Mutating a minibinder against Sphingobacterium Cmr5

The target is the CRISPR type III-B/RAMP module-associated protein Cmr5 from Sphingobacterium.

Target sequence: MTLKEEIKWLDSFIKRQLKQGDDVTFLRSILTRLKGLERKELPSPYHNLAMGFYYNWLRGFNLPEIRNPSQGKAMKSILVQLKDASNQKTEESAFESFKVILTHWGRLNVSLQRNKSLAAINKNLLEIIDKIKNGASKQQSNRMEADAFHDRITRKTYGNTSKDS

Starting minibinder: SADDREVNAMLDIHEEAFRMVGSPEEAIRGLVHLLEAYSRMEDDGMEITEENRRRYERLVEAYRRRILQ

Predicted structure:
Amino acid sequence: MTLKEEIKWLDSFIKRQLKQGDDVTFLRSILTRLKGLERKELPSPYHNLAMGFYYNWLRGFNLPEIRNPSQGKAMKSILVQLKDASNQKTEESAFESFKVILTHWGRLNVSLQRNKSLAAINKNLLEIIDKIKNGASKQQSNRMEADAFHDRITRKTYGNTSKDS
Amino acid sequence: SADDREVNAMLDIHEEAFRMVGSPEEAIRGLVHLLEAYSRMEDDGMEITEENRRRYERLVEAYRRRILQ
């Protein structure tokens, strides 16, 4: 969501909560603060969400979490590159692309799969994108055009991440 | 259940994001995304356990406290 979409969504949510008889005093204060933020350069929520997704994904491999400034810098670089590669040119599309890369990690060759660090992902990002994109059929790529990668990302955001039952 | 795993994954992700909040402004936007994600799961008719509902409520309260400090 963009900041304008966050404001619109929250306004609608507050109206729903009022109809249910819930106290919305806090949510109204949040809405006021969001509207005040439109005039300022904002910290992106998507950096922290991407870091959260990454650490949750690492836990699936029983790997240690490394929390240092170089990891944060690598994530910024990854998200900038994914944003620039997207048709929408949005921070949201960059985050969705990042989630798909990690969700489809098992489709990479062994040498790429071996190093799950953000530094390695940043270094090899174009190769990783290409290999995941080429996992789709040539006919599917032709039908889906430049947005095919983004559409698959959006549909698979939370689904099947833990579907080993 | 499959629904329970999806709710757990969403809460795990948002809990990690909360741990990395560095300002009230980040917390505000982070909270809105959490509210929207949970509301979408409810609107989709996903089965949400009492345990996960309480996890969600605790995380919302943690965001609230961070924003008000």
């Amino acid at each position: 969501m963009t900041l304008k979409e966050e404001i619109k969504w929250l306004d609608s949510f507050i109206k729903r909560q009022l109809k249910q008889g819930d106290d919305v005093t806090f949510l109204r204060s949040i809405l006021t603060r969001l509207k005040g933020l439109e005039r300022k350069e904002l910290p992106s929520p998507y950096h922290n969400l991407a870091m959260g997704f990454y650490y949750n994904w690492l836990r699936g491999f029983n790997l240690p979490e490394i929390r240092n400034p170089s990891q944060g810098k690598a994530m910024k670089s990854i998200l900038v590159q994914l944003k620039d590669a997207s048709n929408q040119k949005t921070e949201e599309s960059a985050f969705e692309s990042f989630k798909v890369i990690l969700t489809h990690w098992g489709r990479l060759n062994v040498s790429l799969q071996r190093n799950k660090s953000l530094a390695a992902i940043n270094k090899n990002l174009l190769e990783i994108i290409d290999k995941i994109k080429n996992g789709a059929s040539k006919q599917q790529s032709n039908r889906m055009e430049a947005d095919a990668f983004h559409d698959r990302i959006t549909r698979k955001t939370y689904g099947n991440t833990s579907k080993d039952s | 259940s499959a629904d329970d795993r999806e709710v757990n994954a969403m809460l795990d992700i948002h809990e990690e994001a909360f741990r990395m909040v560095g300002s009230p402004e980040e917390a505000i936007r982070g909270l809105v995304h959490l509210l929207e994600a949970y509301s979408r799961m409810e609107d989709d008719g996903m089965e949400i356990t009492e345990e996960n509902r309480r996890r969600y409520e605790r995380l919302v309260e943690a965001y609230r406290r961070r924003i008000l400090q």

Every structure and every effect on binding described here comes from computation, not from experiment.

In which direction do P24Y and V32F push binding? Both sit in binder helix 2, where P24 grazes target R33 and V32 rests against target E6 and W9.

Result: Sharply downward, by prediction, so the starting design remains the current lead. The variant cannot be placed reliably on the target. The larger rings may crowd the interface, but neither can be blamed individually.

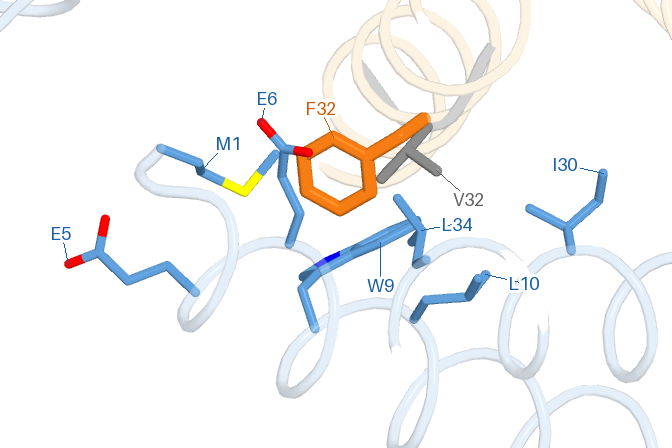
V32F overlaid on the earlier pose near target E6, W9 and L10, with the old side chain gray, the new one orange and target residues blue. The close-ups each come from a single predicted structure, whose polar contacts are dashed; the discussion ignores those that don't recur across predictions.

Is D43E expected to improve, impair or maintain binding? D43, in binder helix 2, forms a salt bridge with target R16.

Result: It is predicted to improve binding greatly, and this design becomes the current lead. E43 keeps the bridge, and binder M20 gains a backbone hydrogen bond to target N48. Glutamate's extra carbon may let the charges meet more comfortably.

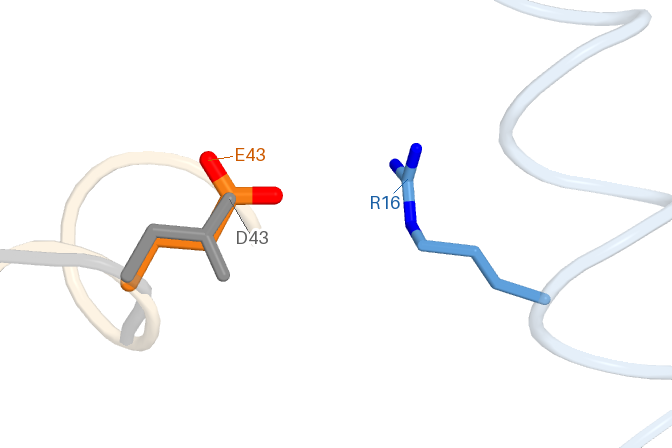
D43E beside target R16.

Would H14F, H33Y and I67A hurt the binder's grip? H14 in helix 1 brushes target L49. H33 in helix 2 touches target M1, P45 and Y46 and hydrogen-bonds to target E6. I67 in helix 3 meets target F26 and I30.

Result: Yes, predicted binding weakens, and the mutations are dropped. F14 contacts target L49 and Y158, Y33 adds a hydrogen bond to the target M1 backbone, and the A67 backbone bonds to target R33. Lost hydrophobic contact between helix 3 and target F26 and I30 may outweigh these gains.

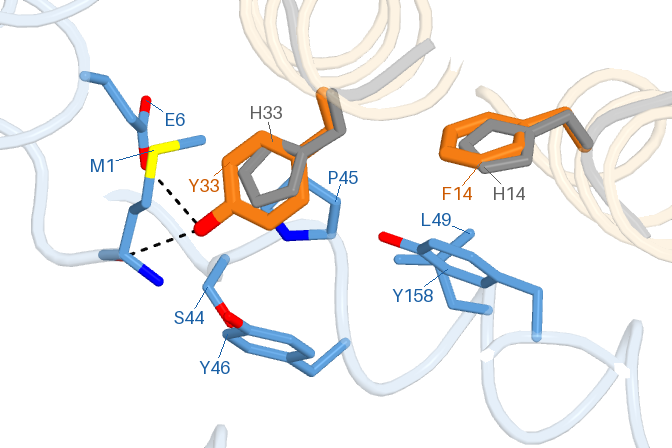
H33Y and H14F among target M1, E6, Y46, L49 and Y158.

Does a design with E16D and E36Y lose affinity? E16 in helix 1 touches target G52 and pairs with target R59 and R67, near the like-charged target E65. E36 in helix 2 lies against target M1 and W9.

Result: Yes, computed affinity falls, and the current lead stands. Both new residues keep the old partners, while binder I67 leaves target F26. These contacts do little to explain the loss.

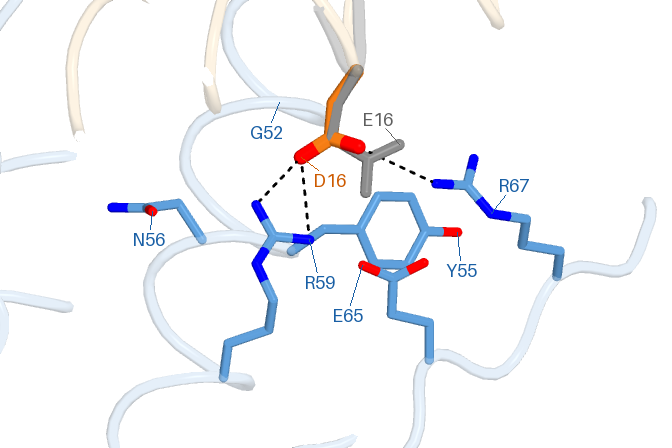
E16D near target R59, E65 and R67.

How does E36Y alone alter recognition of the target? It replaces the glutamate beside target M1 and W9.

Result: Predicted recognition worsens greatly, and the mutation is rejected. Y36 touches the same residues, and binder helix 1 gains contacts with target Y158 and G159, so the cause is unclear. Tyrosine is evidently unfavorable by itself, and E16D may have softened its effect in the previous design.

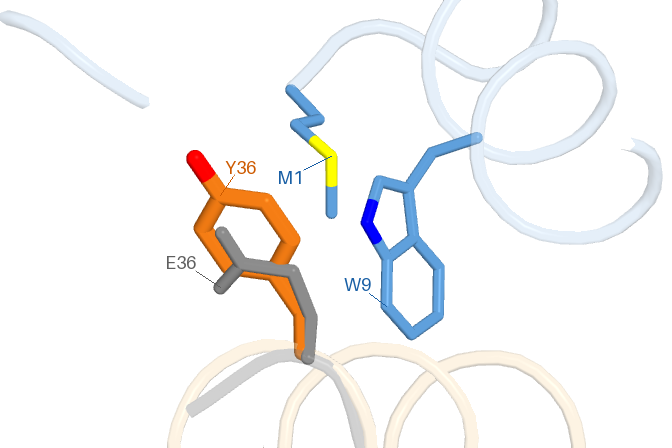
E36Y beside target M1 and W9.

Which way do D4E, V21A and E42Q push binding? D4 in helix 1 and E42 in helix 2 have no lasting target contact, and loop residue V21 only skims target N48.

Result: Downward in the prediction, so none is kept. The new side chains are just as uninvolved. Binder D12 and E26 gain hydrogen bonds, but binder M20 loses its bond to target N48 and binder V32 leaves target W9, suggesting an indirect effect.

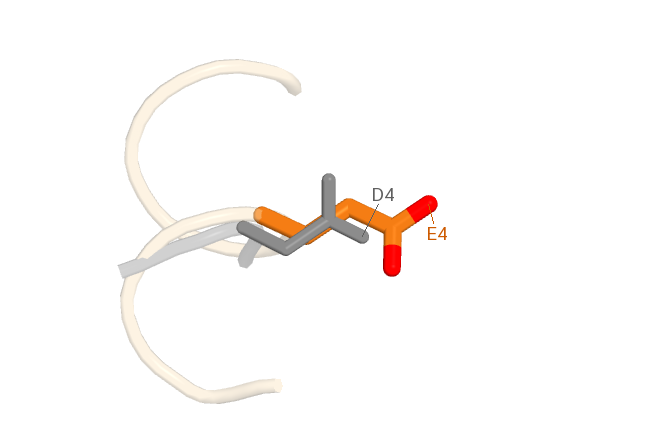
D4E, with no target residue near enough to draw.

Are D3S, E42K and L68E expected to improve, impair or maintain binding? Binder D3 in helix 1 and E42 lack regular partners on the target, while L68 in helix 3 leans on target F26.

Result: They are predicted to improve it, and all three enter the current lead. S3 and K42 remain unengaged, and E68 only grazes target F26. Binder I13 gains contact with target L49, and binder R29 hydrogen-bonds to the target L42 backbone, though other contacts disappear. No single mutation clearly accounts for the gain.

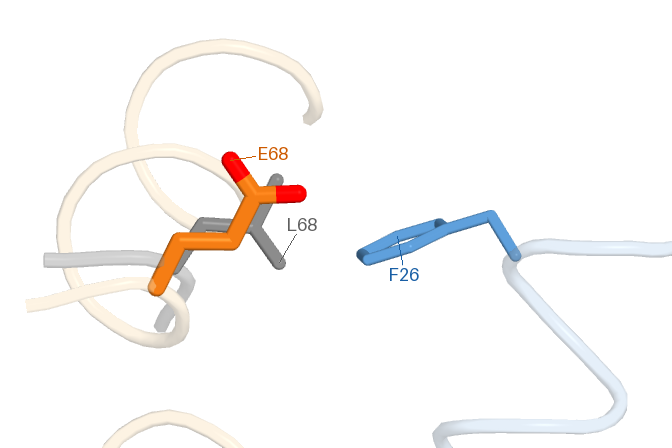
L68E beside target F26.

Would E26D and L31K loosen the binder's hold? In helix 2, E26 touches target P43, and L31 covers target F26 and I30.

Result: Yes, modelled binding is far weaker, and the pair is discarded. No dependable bound structure emerges. Putting a charged lysine on a hydrophobic patch is a plausible cause, although E26D may contribute.

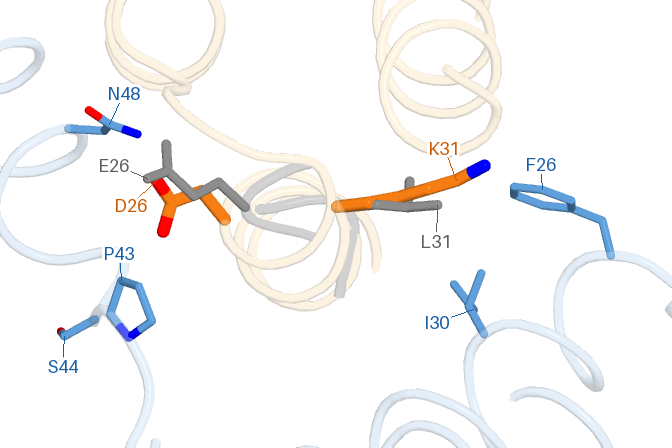
L31K and E26D with target F26, I30 and P43.

Does E36Y cost affinity now that the current lead carries S3, K42 and E68? Binder E36 still adjoins target M1 and W9.

Result: Yes, much predicted affinity is lost, so glutamate stays. Y36 retains both neighbors, but binder I13 and R29 lose their recently gained contacts. The penalty for tyrosine holds in both backgrounds.

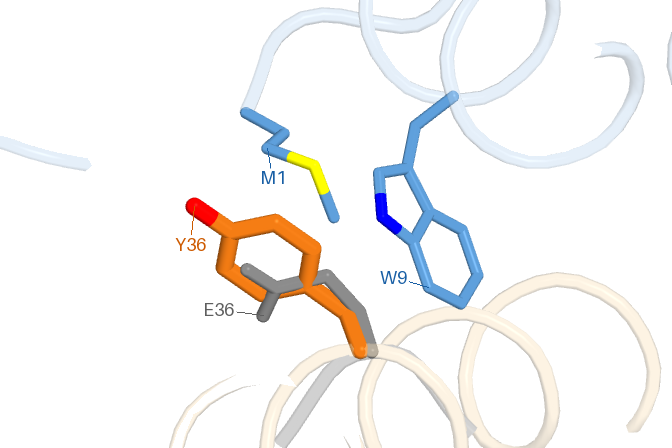
E36Y with target M1 and W9.

How do P24D and H33R alter recognition? Binder P24 lightly touches target R33, while binder H33 sits among target M1, P45 and Y46 and hydrogen-bonds to target E6.

Result: Recognition is predicted to improve, and both join the current lead. Binder D24 forms a salt bridge with target R33, and binder R33 forms one with target E6. The binder shifts, bringing its V32 against target L10 and pulling its I13 off target L49, G52 and F53. The new charge pairs probably repay that lost contact, though their shares are unknown.

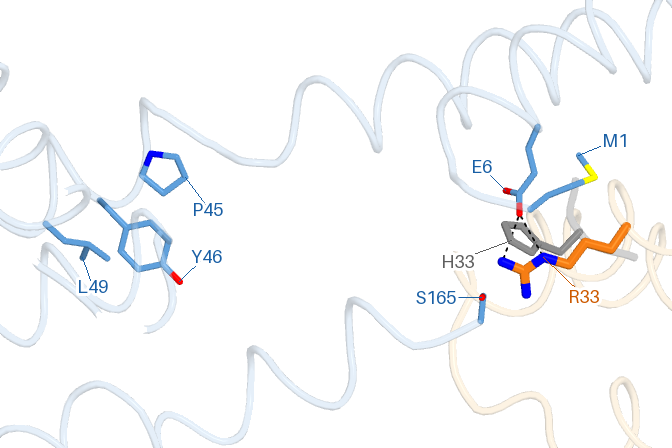
H33R among target M1, E6, P45 and Y46.

In which direction do I28K and L31Y move binding? In helix 2, I28 nestles against target R33 and L34, and L31 against target F26 and I30.

Result: Steeply downward, as computed, leaving the current lead unchanged. Y31 adds target L27, but K28 loses target L34. The binder moves, and its D24 and E43 salt bridges break. Lysine may be repelled by target R33, and tyrosine may need too much room.

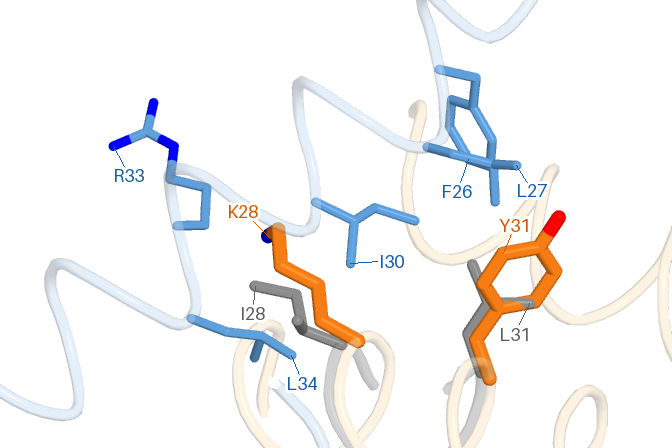
I28K and L31Y facing target F26, L27, I30, R33 and L34.

Is E36D expected to improve, impair or maintain binding? It shortens the acidic side chain lying against target M1 and W9.

Result: It is predicted to impair binding and is not adopted. D36 keeps both contacts and adds a hydrogen bond to target W9, but binder S39 leaves that ring and binder E43 loses target R16. Charge alone seems insufficient here, and glutamate's reach may help seat the helix.

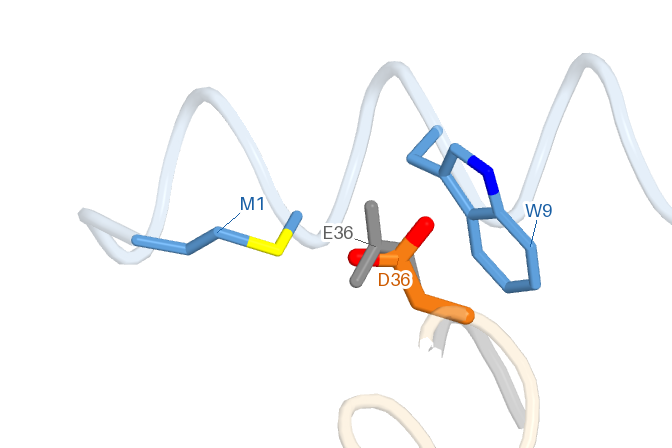
E36D next to target M1 and W9.

Would R29L, V32W and E36L hurt the grip of helix 2? R29 touches target L3 and forms a salt bridge with target E6. V32 sits among target E6, W9, L10 and L34, and E36 meets target M1 and W9.

Result: Yes, expected binding weakens greatly, and the design is set aside. In a shifted arrangement, L29 meets target L37, P43 and P45, W32 hydrogen-bonds to target E6, and L36 keeps only target W9. Losing the salt bridges from binder positions 24 and 29 may matter, as may tryptophan's bulk.

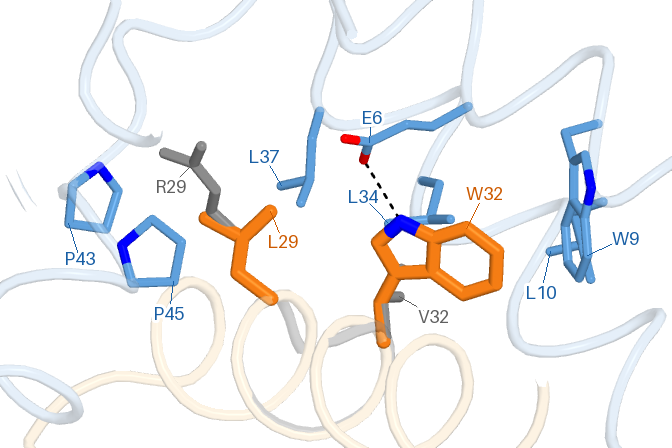
R29L and V32W near target E6, W9, L37 and P43, with the old binder overlaid on the new pose.

Does a design with R29L and E43Y lose affinity? Binder R29 and E43 pair with the opposite charges of target E6 and R16, respectively.

Result: Yes, predicted affinity drops steeply, and the current lead holds. The binder repositions, with L29 against target P43 and Y43 lacking a stable partner. Removing both salt bridges is the probable cost.

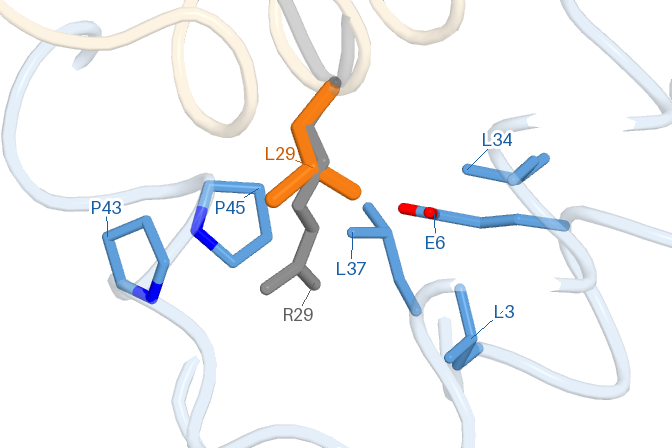
R29L near target L3, E6 and P43, with the old binder overlaid on the new pose.

How do E25Y and I28W alter recognition? In helix 2, E25 contacts target L37, and I28 contacts target R33 and L34.

Result: Modelled recognition worsens, and neither is retained. Y25 stays on target L37, and W28 adds target I30 and L37. However, the binder shifts and its D24 and E43 salt bridges open, suggesting that the added bulk displaces the helix.

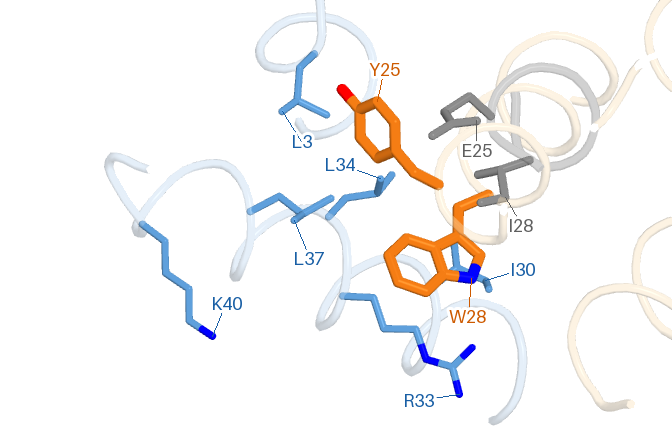
I28W and E25Y near target I30, R33, L34 and L37.

Which way do E36R, R64L and E68L push binding? E36 borders target M1 and W9, while R64 and E68 in helix 3 both touch target F26.

Result: Downward, by prediction, so the current lead stays. The new residues keep those partners, and L64 adds target I30. Yet binder L31, V32 and S39 lose target F26, L10 and W9, respectively. The charge reversal at position 36 is a reasonable suspect, but it is not tested alone.

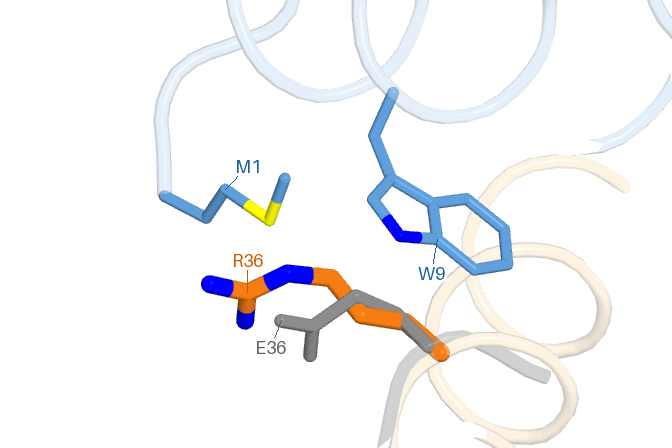
E36R beside target M1 and W9.

The best design overall carries D3S, P24D, H33R, E42K, D43E and L68E. It is predicted to bind far better than the starting design, with a confidently modelled interface.

Final sequence: SASDREVNAMLDIHEEAFRMVGSDEEAIRGLVRLLEAYSRMKEDGMEITEENRRRYERLVEAYRRRIEQ

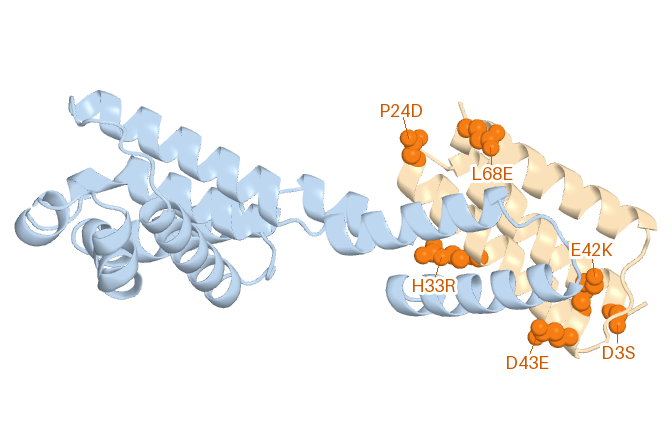
The final complex, with the target pale blue, the binder pale orange and side chains that differ from the start as orange spheres.

What does this target want from a binder? The predictions favor an interface carried by helix 2, with aliphatic side chains at its center: I28 against target R33 and L34, L31 on target F26 and I30, and V32 and L35 by target W9. Binder S39 also meets that tryptophan, while R64, I67 and E68 in helix 3 help cover the target's F26 and I30 patch.

Around this center, they favor complementary charges: binder D24 for target R33, binder R29 and R33 for target E6, and glutamate over aspartate at binder position 43 for target R16. Glutamate also fares best of the residues tried at binder position 36.

The predictions argue against tyrosine or aspartate at 36 and, on the evidence of combined mutations only, against lysine or large rings in the helix's hydrophobic center and leucine at 29. Extra local contacts tend not to pay when the salt bridges at either end of the helix are lost.